Shaping a minibinder against a coral histamine N-methyltransferase-like protein

A tryptophan flanked by phenylalanines marks a strand near the start of the target, a histamine N-methyltransferase-like protein from Scleractinia, whose sequence here may be a single domain. The binder is a 68-residue miniprotein. All structures and outcomes come from computation, with nothing measured by experiment.

Target: MVVLEFDWFPMSFQGYVEQKKGKSVKFDVIHFLHSIYYVDVESALRHCYECELGEKGIIFSFTQDKNSPYVRYGKALSSEGVILSPGSYYSNKEVTDVAKRYGWNYVECPGEGTNGDLSAIFDPLSENGSLLLDFLTQRINTRRTVSKEKLQKILNFWESECTEIDNGRMMISFQTRTVMILKGV

Starting binder: MLKDFEKILKLLDEVFDQIFEEAERFFKDSDSDQVMAEYTIKDDDDGDEFKVLLFIVNPAIQSRQLLR

The two are predicted to dock like this:
């Protein structure tokens, strides 16, 4: 198998669309690798389906699963906090909703998922724990910017999603999902 | 028709690690956290070529935090 050449465009999806305006190279595959969170899902997928794919092709999306603790946190608790991006907690649901709306054929399958060690978020003196907590909550300086009451709710949520293993580590599983939108089936 | 997509999926799976390695090299030299890439996959068995458009975000930011 040979990858012939990469052409790199250091820009957002929307920036690429604007730069490519009026030029037409059609693709067999369009791949969003944990990246759907950074676009307007409906407009991006519609553009890809109508303008970037050839007569046949696949739009391939890897995301968090809608039932992953990360997405469930977003649904339950993030409405009371600062969110770094509008799509921070998007999942396969946002992709399949678009496919259903436009009548596109699609299939889904579970991804491999990831496992994480969340032990550090429960140590208030851990710098790494504070950075990890900010990722989980999609906030800058979560410990300093939320009330003690809200911080405890956040930590309780994540603790309840963990499994304690041998050496007292708090381990969590994040589920992922692949959606493949199929054009020309 | 679905069998044709299965072939494409197998080829994508074979290059997945290489794509991440290339993206990591790119992100070392770039101020951007996001990149679009265009590339071609060749099927060694029959010489077919598939054009791919990829949108990827700097994996070090997300994967470092999740793997701690």
């Amino acid at each position: 198998m040979v990858v012939l050449e990469f052409d790199w465009f250091p820009m957002s999806f929307q920036g690429y669309v604007e730069q490519k305006k009026g030029k037409s190279v059609k693709f067999d595959v369009i791949h969003f690798l944990h990246s759907i969170y950074y676009v307007d899902v409906e407009s991006a997928l519609r553009h890809c389906y109508e303008c970037e794919l050839g007569e046949k092709g696949i739009i391939f999306s890897f995301t968090q699963d809608k039932n992953s603790p990360y997405v469930r946190y977003g649904k339950a608790l993030s409405s009371e906090g600062v969110i770094l991006s509008p799509g921070s907690y998007y999942s396969n649901k946002e992709v399949t909703d678009v496919a259903k709306r436009y009548g596109w054929n699609y299939v889904e399958c579970p991804g491999e998922g990831t496992n994480g060690d969340l032990s550090a978020i429960f140590d208030p003196l851990s710098e790494n724990g504070s950075l990890l907590l900010d990722f989980l909550t999609q906030r800058i300086n979560t410990r300093r910017t939320v009330s003690k009451e809200k911080l405890q709710k956040i930590l309780n949520f994540w603790e309840s999603e963990c499994t304690e293993i041998d050496n007292g580590r708090m381990m969590i599983s994040f589920q992922t999902r692949t959606v493949m939108i199929l054009k020309g089936v | 028709m679905l069998k044709d997509f299965e072939k494409i999926l197998k080829l994508l799976d074979e290059v997945f690690d290489q794509i991440f390695e290339e993206a990591e090299r790119f992100f070392k030299d770039s101020d951007s956290d996001q990149v679009m890439a265009e590339y071609t996959i060749k099927d060694d068995d029959d010489g077919d070529e598939f054009k791919v458009l990829l949108f990827i975000v700097n994996p070090a930011i997300q994967s470092r935090q999740l793997l701690r």

The binder's two strands pair with the target's backbone at Asp7 to Met11 and Asp28 to Leu33. Its first helix covers nonpolar target residues, including that tryptophan, Trp8, and its second reaches the target's Phe135. Every substitution is made in the binder's working design, the best version so far.

The first mutant has phenylalanine in place of Glu22, which rests on the target's Phe6 and Trp8, and valine in place of Ala37, which meets Trp8. Its affinity probably stays level with the working design. Both new side chains touch both rings, but the added nonpolar bulk brings no evident benefit.

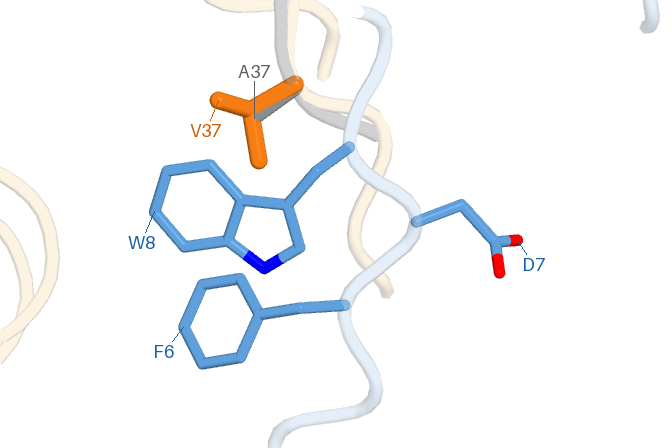
Valine in place of Ala37 near Phe6, Asp7 and Trp8, with the old side chain gray, the new one orange and target residues blue. Throughout, dashed lines are the polar contacts of just the one model drawn; the discussion ignores those that don't recur across predictions.

Next comes serine in place of Glu38, a strand residue that hydrogen-bonds to the target's Tyr16, packs against Phe9 and Phe27, and sits near the like-charged Asp7. The prediction is no change. Serine keeps the backbone pairing and the Phe27 contact, and relief from charge repulsion may offset the interactions it loses.

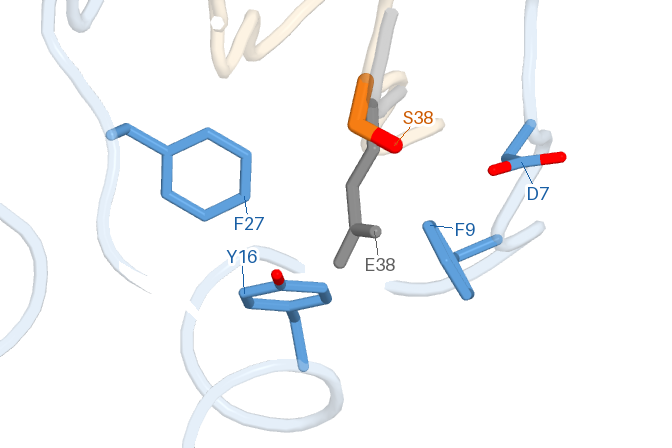
Serine in place of Glu38, with the target's Asp7, Phe9, Tyr16 and Phe27.

Another mutant combines methionine in place of Leu12, which touches the target's Val29, with isoleucine in place of Glu22, over Phe6 and Trp8. Introducing the pair leaves predicted affinity about the same. Methionine shifts to the target's His31 and isoleucine covers the same rings, apparently an even exchange.

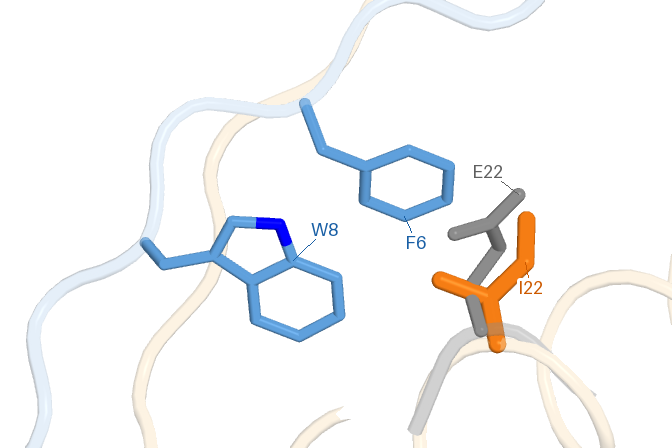
Isoleucine in place of Glu22, with the target's Phe6 and Trp8.

Glutamine in place of Glu22, on those same rings, is paired with lysine in place of Leu66, which lies against the target's Phe135 and Phe174. The model expects binding to hold. Glutamine preserves the ring contacts, while lysine finds no lasting partner, suggesting that the leucine contributes little at this stage.

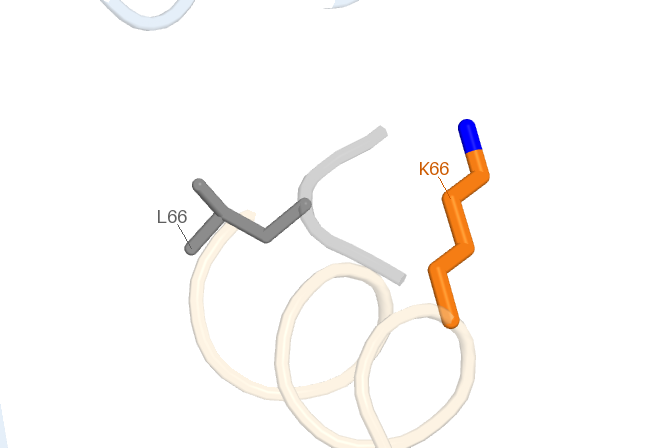
Lysine in place of Leu66, with the old binder superimposed on the new pose and no target residue near enough to draw.

The next mutant has arginine in place of Lys51, which touches the target's Phe27 and pairs with Asp28 and Val29, and glutamine in place of Arg68, which has no stable contact. Relative to the working design, the computed association is essentially unaltered. Arginine repeats lysine's largely backbone-mediated interactions, and glutamine remains unengaged.

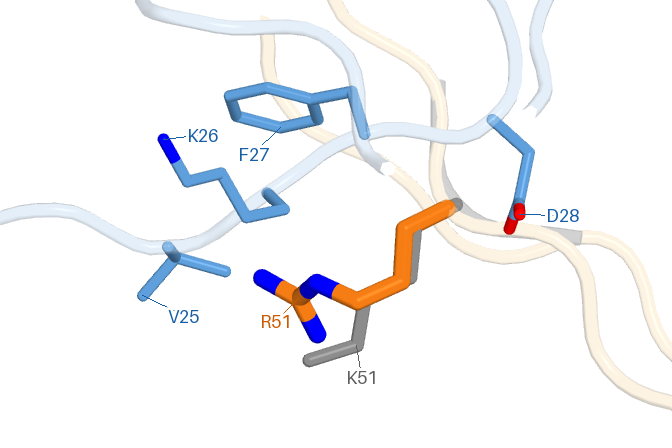
Arginine in place of Lys51, with the target's Val25, Lys26, Phe27 and Asp28.

Threonine in place of Val52 alters a strand residue packed against the target's Val29. This mutant's affinity probably matches that of the still unmodified working design. Threonine keeps the contact, presumably because its branched shape resembles valine's.

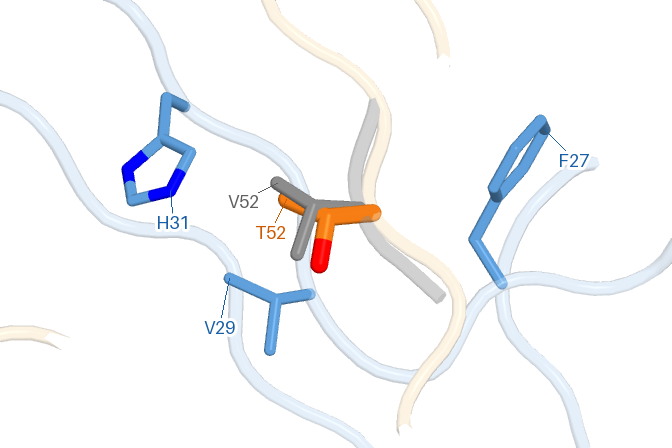
Threonine in place of Val52, with the target's Phe27, Val29 and His31.

Alanine in place of Phe5, which leans on the target's Ile58, Leu182 and Val185, accompanies arginine in place of Lys51, beside Phe27. The prediction is an improvement, and this mutant becomes the working design. Alanine only grazes the target, arginine keeps lysine's contacts, and the binder's Ile8, Pro59 and Ser63 gain partners. Since arginine made no difference in its earlier pairing, removing the bulky ring may let the binder settle better, although alanine is never tested alone.

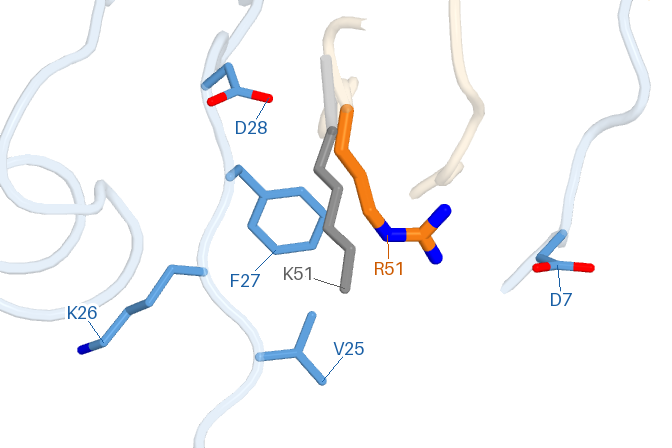
Arginine in place of Lys51, with the target's Asp7 and Val25 through Asp28.

Serine in place of Ala5, which skims the target's Ile58, Phe60, Met180 and Leu182, is combined with tyrosine in place of Val57, which meets Tyr38. Introducing them lowers predicted affinity, and both are dropped. Serine brushes only Ile58, and tyrosine gains no new partner. A hydroxyl may suit the nonpolar patch poorly, or the ring may be too large; their effects cannot be separated.

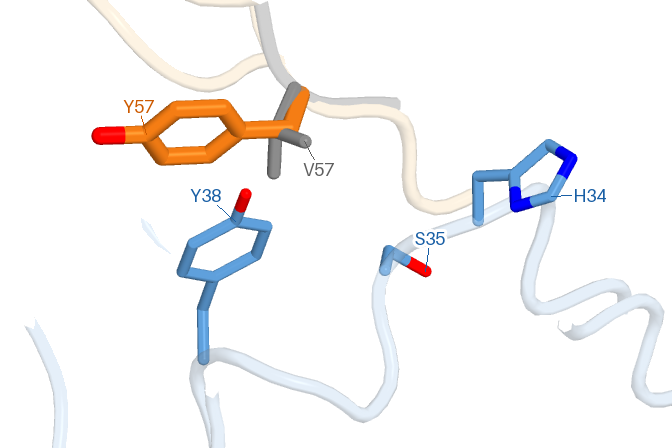
Tyrosine in place of Val57, with the target's His34, Ser35 and Tyr38.

Arginine in place of Pro59 changes a residue of the second helix that packs against the target's Tyr38. The model expects binding to rise, and the substitution is kept. Arginine hydrogen-bonds to the target's Tyr70 and the backbone of Phe135 while lying against Phe135 and Gln138. Its long side chain probably helps by reaching polar groups to which proline cannot donate hydrogen bonds. The binder's Arg51 also gains a salt bridge to the target's Asp7.

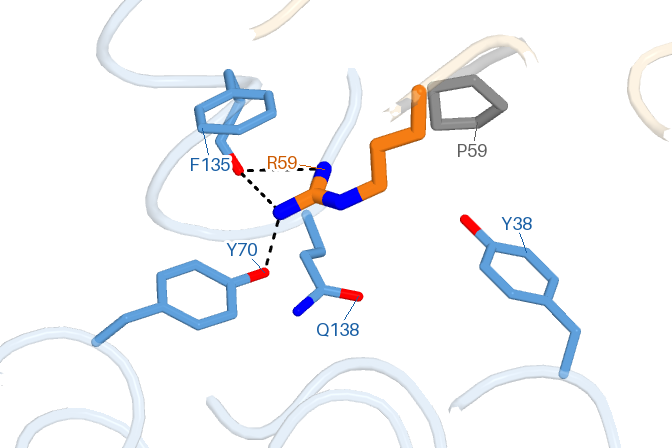
Arginine in place of Pro59, with the target's Tyr38, Tyr70, Phe135 and Gln138.

The next mutant has glutamate in place of both Met1, which touches the target's Lys56, Ile58 and Val185, and Val52, which touches Val29. Relative to the working design, the computed association weakens, so neither is retained. Glu1 contacts only Val185, while Glu52 stays on Val29 and hydrogen-bonds to the target's His31. Lost packing or the cost of placing charge against nonpolar surface could outweigh that bond.

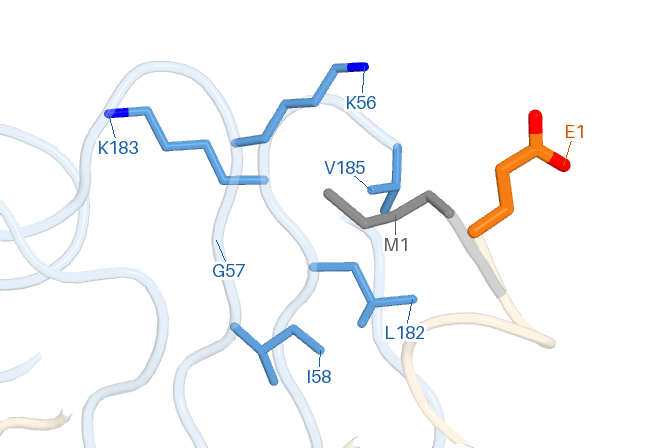
Glutamate in place of Met1, with the target's Lys56, Ile58, Leu182 and Val185.

Tryptophan in place of Gln18 enlarges a residue of the first helix that touches the target's Leu4. The mutant's affinity probably stays level. The ring meets the target's Val3 and Phe6 instead, and neighboring contacts reshuffle, as though this loop adapts without gripping more firmly.

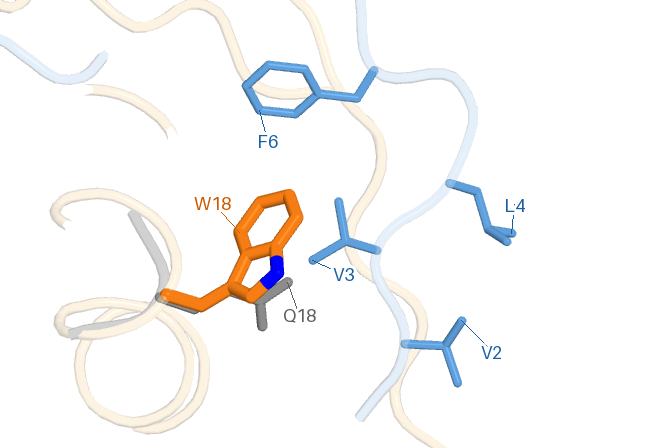
Tryptophan in place of Gln18, with the target's Val2, Val3, Leu4 and Phe6.

Tyrosine in place of Leu66 puts a ring where leucine now meets the target's Leu132 and Phe135. No change from the working design is predicted. Tyrosine touches the same residues, so aromatic character alone seems insufficient here.

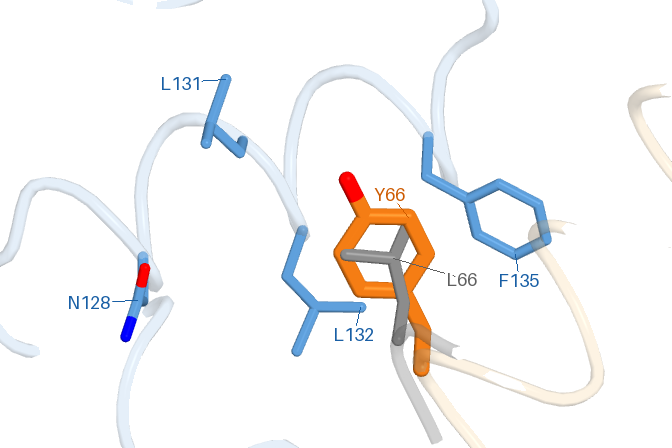
Tyrosine in place of Leu66, with the target's Asn128, Leu131, Leu132 and Phe135.

Isoleucine in place of Val57 lengthens a side chain lying against the target's Ser35 and Tyr38. Introducing it keeps predicted affinity about where it was. Isoleucine also reaches the target's His34, but losses elsewhere, including the Arg51 salt bridge, may cancel that gain.

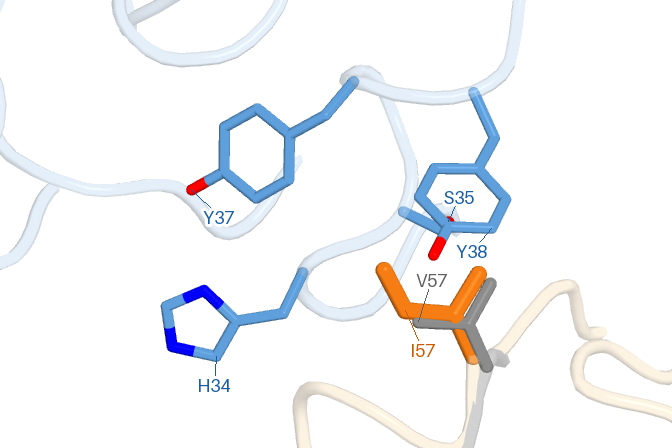
Isoleucine in place of Val57, with the target's His34, Ser35, Tyr37 and Tyr38.

Lysine in place of Asp13, which has no persistent contact, is paired with tryptophan in place of Leu66, on the target's Leu132 and Phe135. The model expects binding to rise, and both enter the working design. Tryptophan spans the target's Asn128, Leu131, Leu132 and Phe135, more of that helix than leucine or tyrosine reaches. Lysine just brushes the target's Glu112, where a positive charge should be more welcome than a negative one. Either or both could account for the gain.

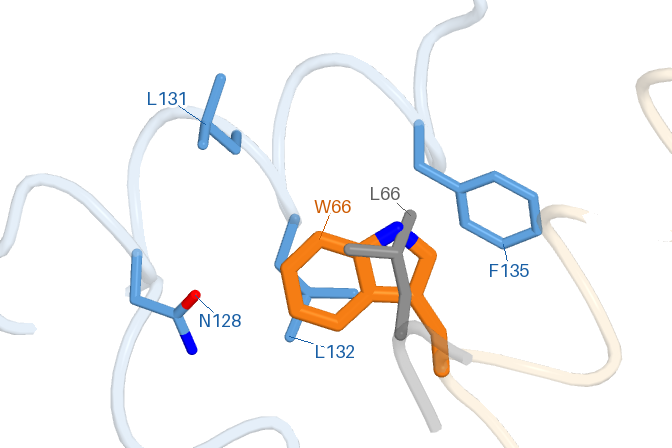
Tryptophan in place of Leu66, with the target's Asn128, Leu131, Leu132 and Phe135.

Leucine in place of Asp44 changes a loop residue that scarcely reaches the target's Val2. Relative to the working design, the computed association weakens, and aspartate stays. Leucine packs against the target's Met1, but the binder's Gln18 loses its hydrogen bond to the target's Leu4 backbone, and Leu9 parts from the target's Phe62. The new contact may pull the target's terminal loop into a less favorable position.

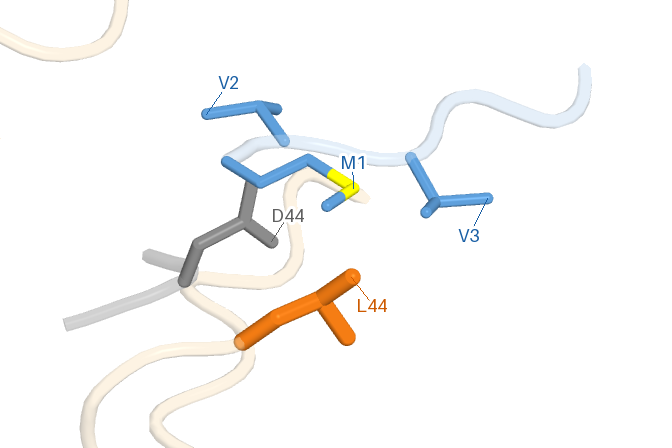
Leucine in place of Asp44, with the target's Met1, Val2 and Val3.

Leucine in place of Gln34, which touches the target's Ser12 and Tyr38, comes with glycine in place of Ser63, which rests on Phe135. The mutant's affinity probably sinks below that of the working design, and it is set aside. Leucine trades Tyr38 for Met11, and glycine all but loses Phe135. Glycine also tends to destabilize helices, though neither substitution can be blamed alone.

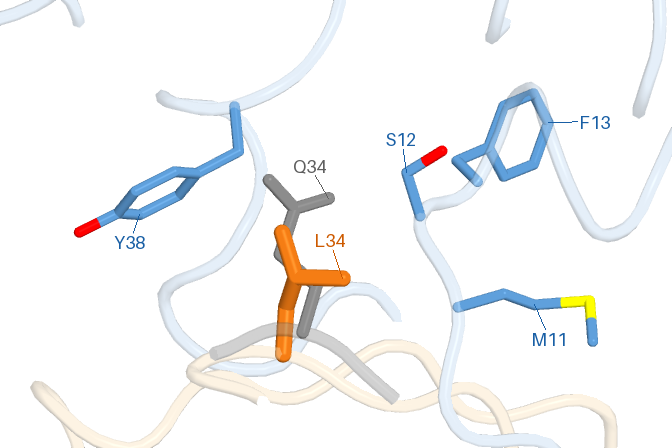
Leucine in place of Gln34, with the target's Met11, Ser12, Phe13 and Tyr38.

The best design therefore carries Ala5, Lys13, Arg51, Arg59 and Trp66. It is predicted to bind far better than the starting design, with a confidently modelled interface.

Final binder: MLKDAEKILKLLKEVFDQIFEEAERFFKDSDSDQVMAEYTIKDDDDGDEFRVLLFIVNRAIQSRQWLR

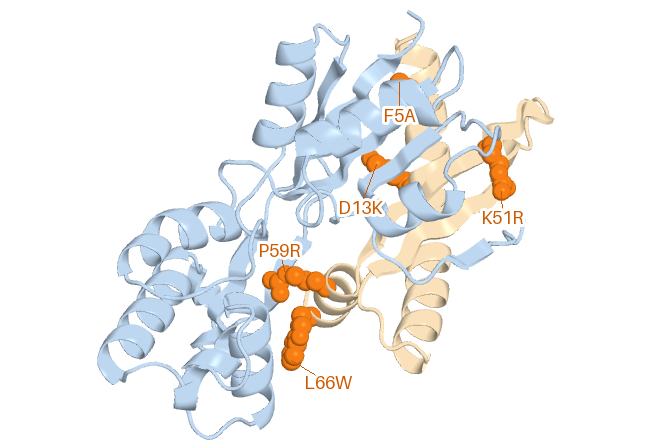
The final complex, with the target pale blue, the binder pale orange and side chains that differ from the start as orange spheres.

The predictions favor a binder that retains its strand pairing through positions 36, 38, 51, 53 and 55, with Met36, Leu53 and Phe55 providing nonpolar packing. The binder's Ile8, Leu9, Leu12 and Phe16 cover the hydrophobic face around the target's Phe60 and Phe62, while position 5 appears best kept small and nonpolar. At the target's Phe135, the clearest preference is for arginine at binder position 59, which also bonds to the target's Tyr70. Tryptophan at 66 is favored together with lysine at 13.

Binder position 22 tolerates varied side chains, and extra bulk at 18 or 57 earns no predicted gain. The models argue against leucine at 44 and against three combinations: glutamates at 1 and 52, serine at 5 with tyrosine at 57, and leucine at 34 with glycine at 63.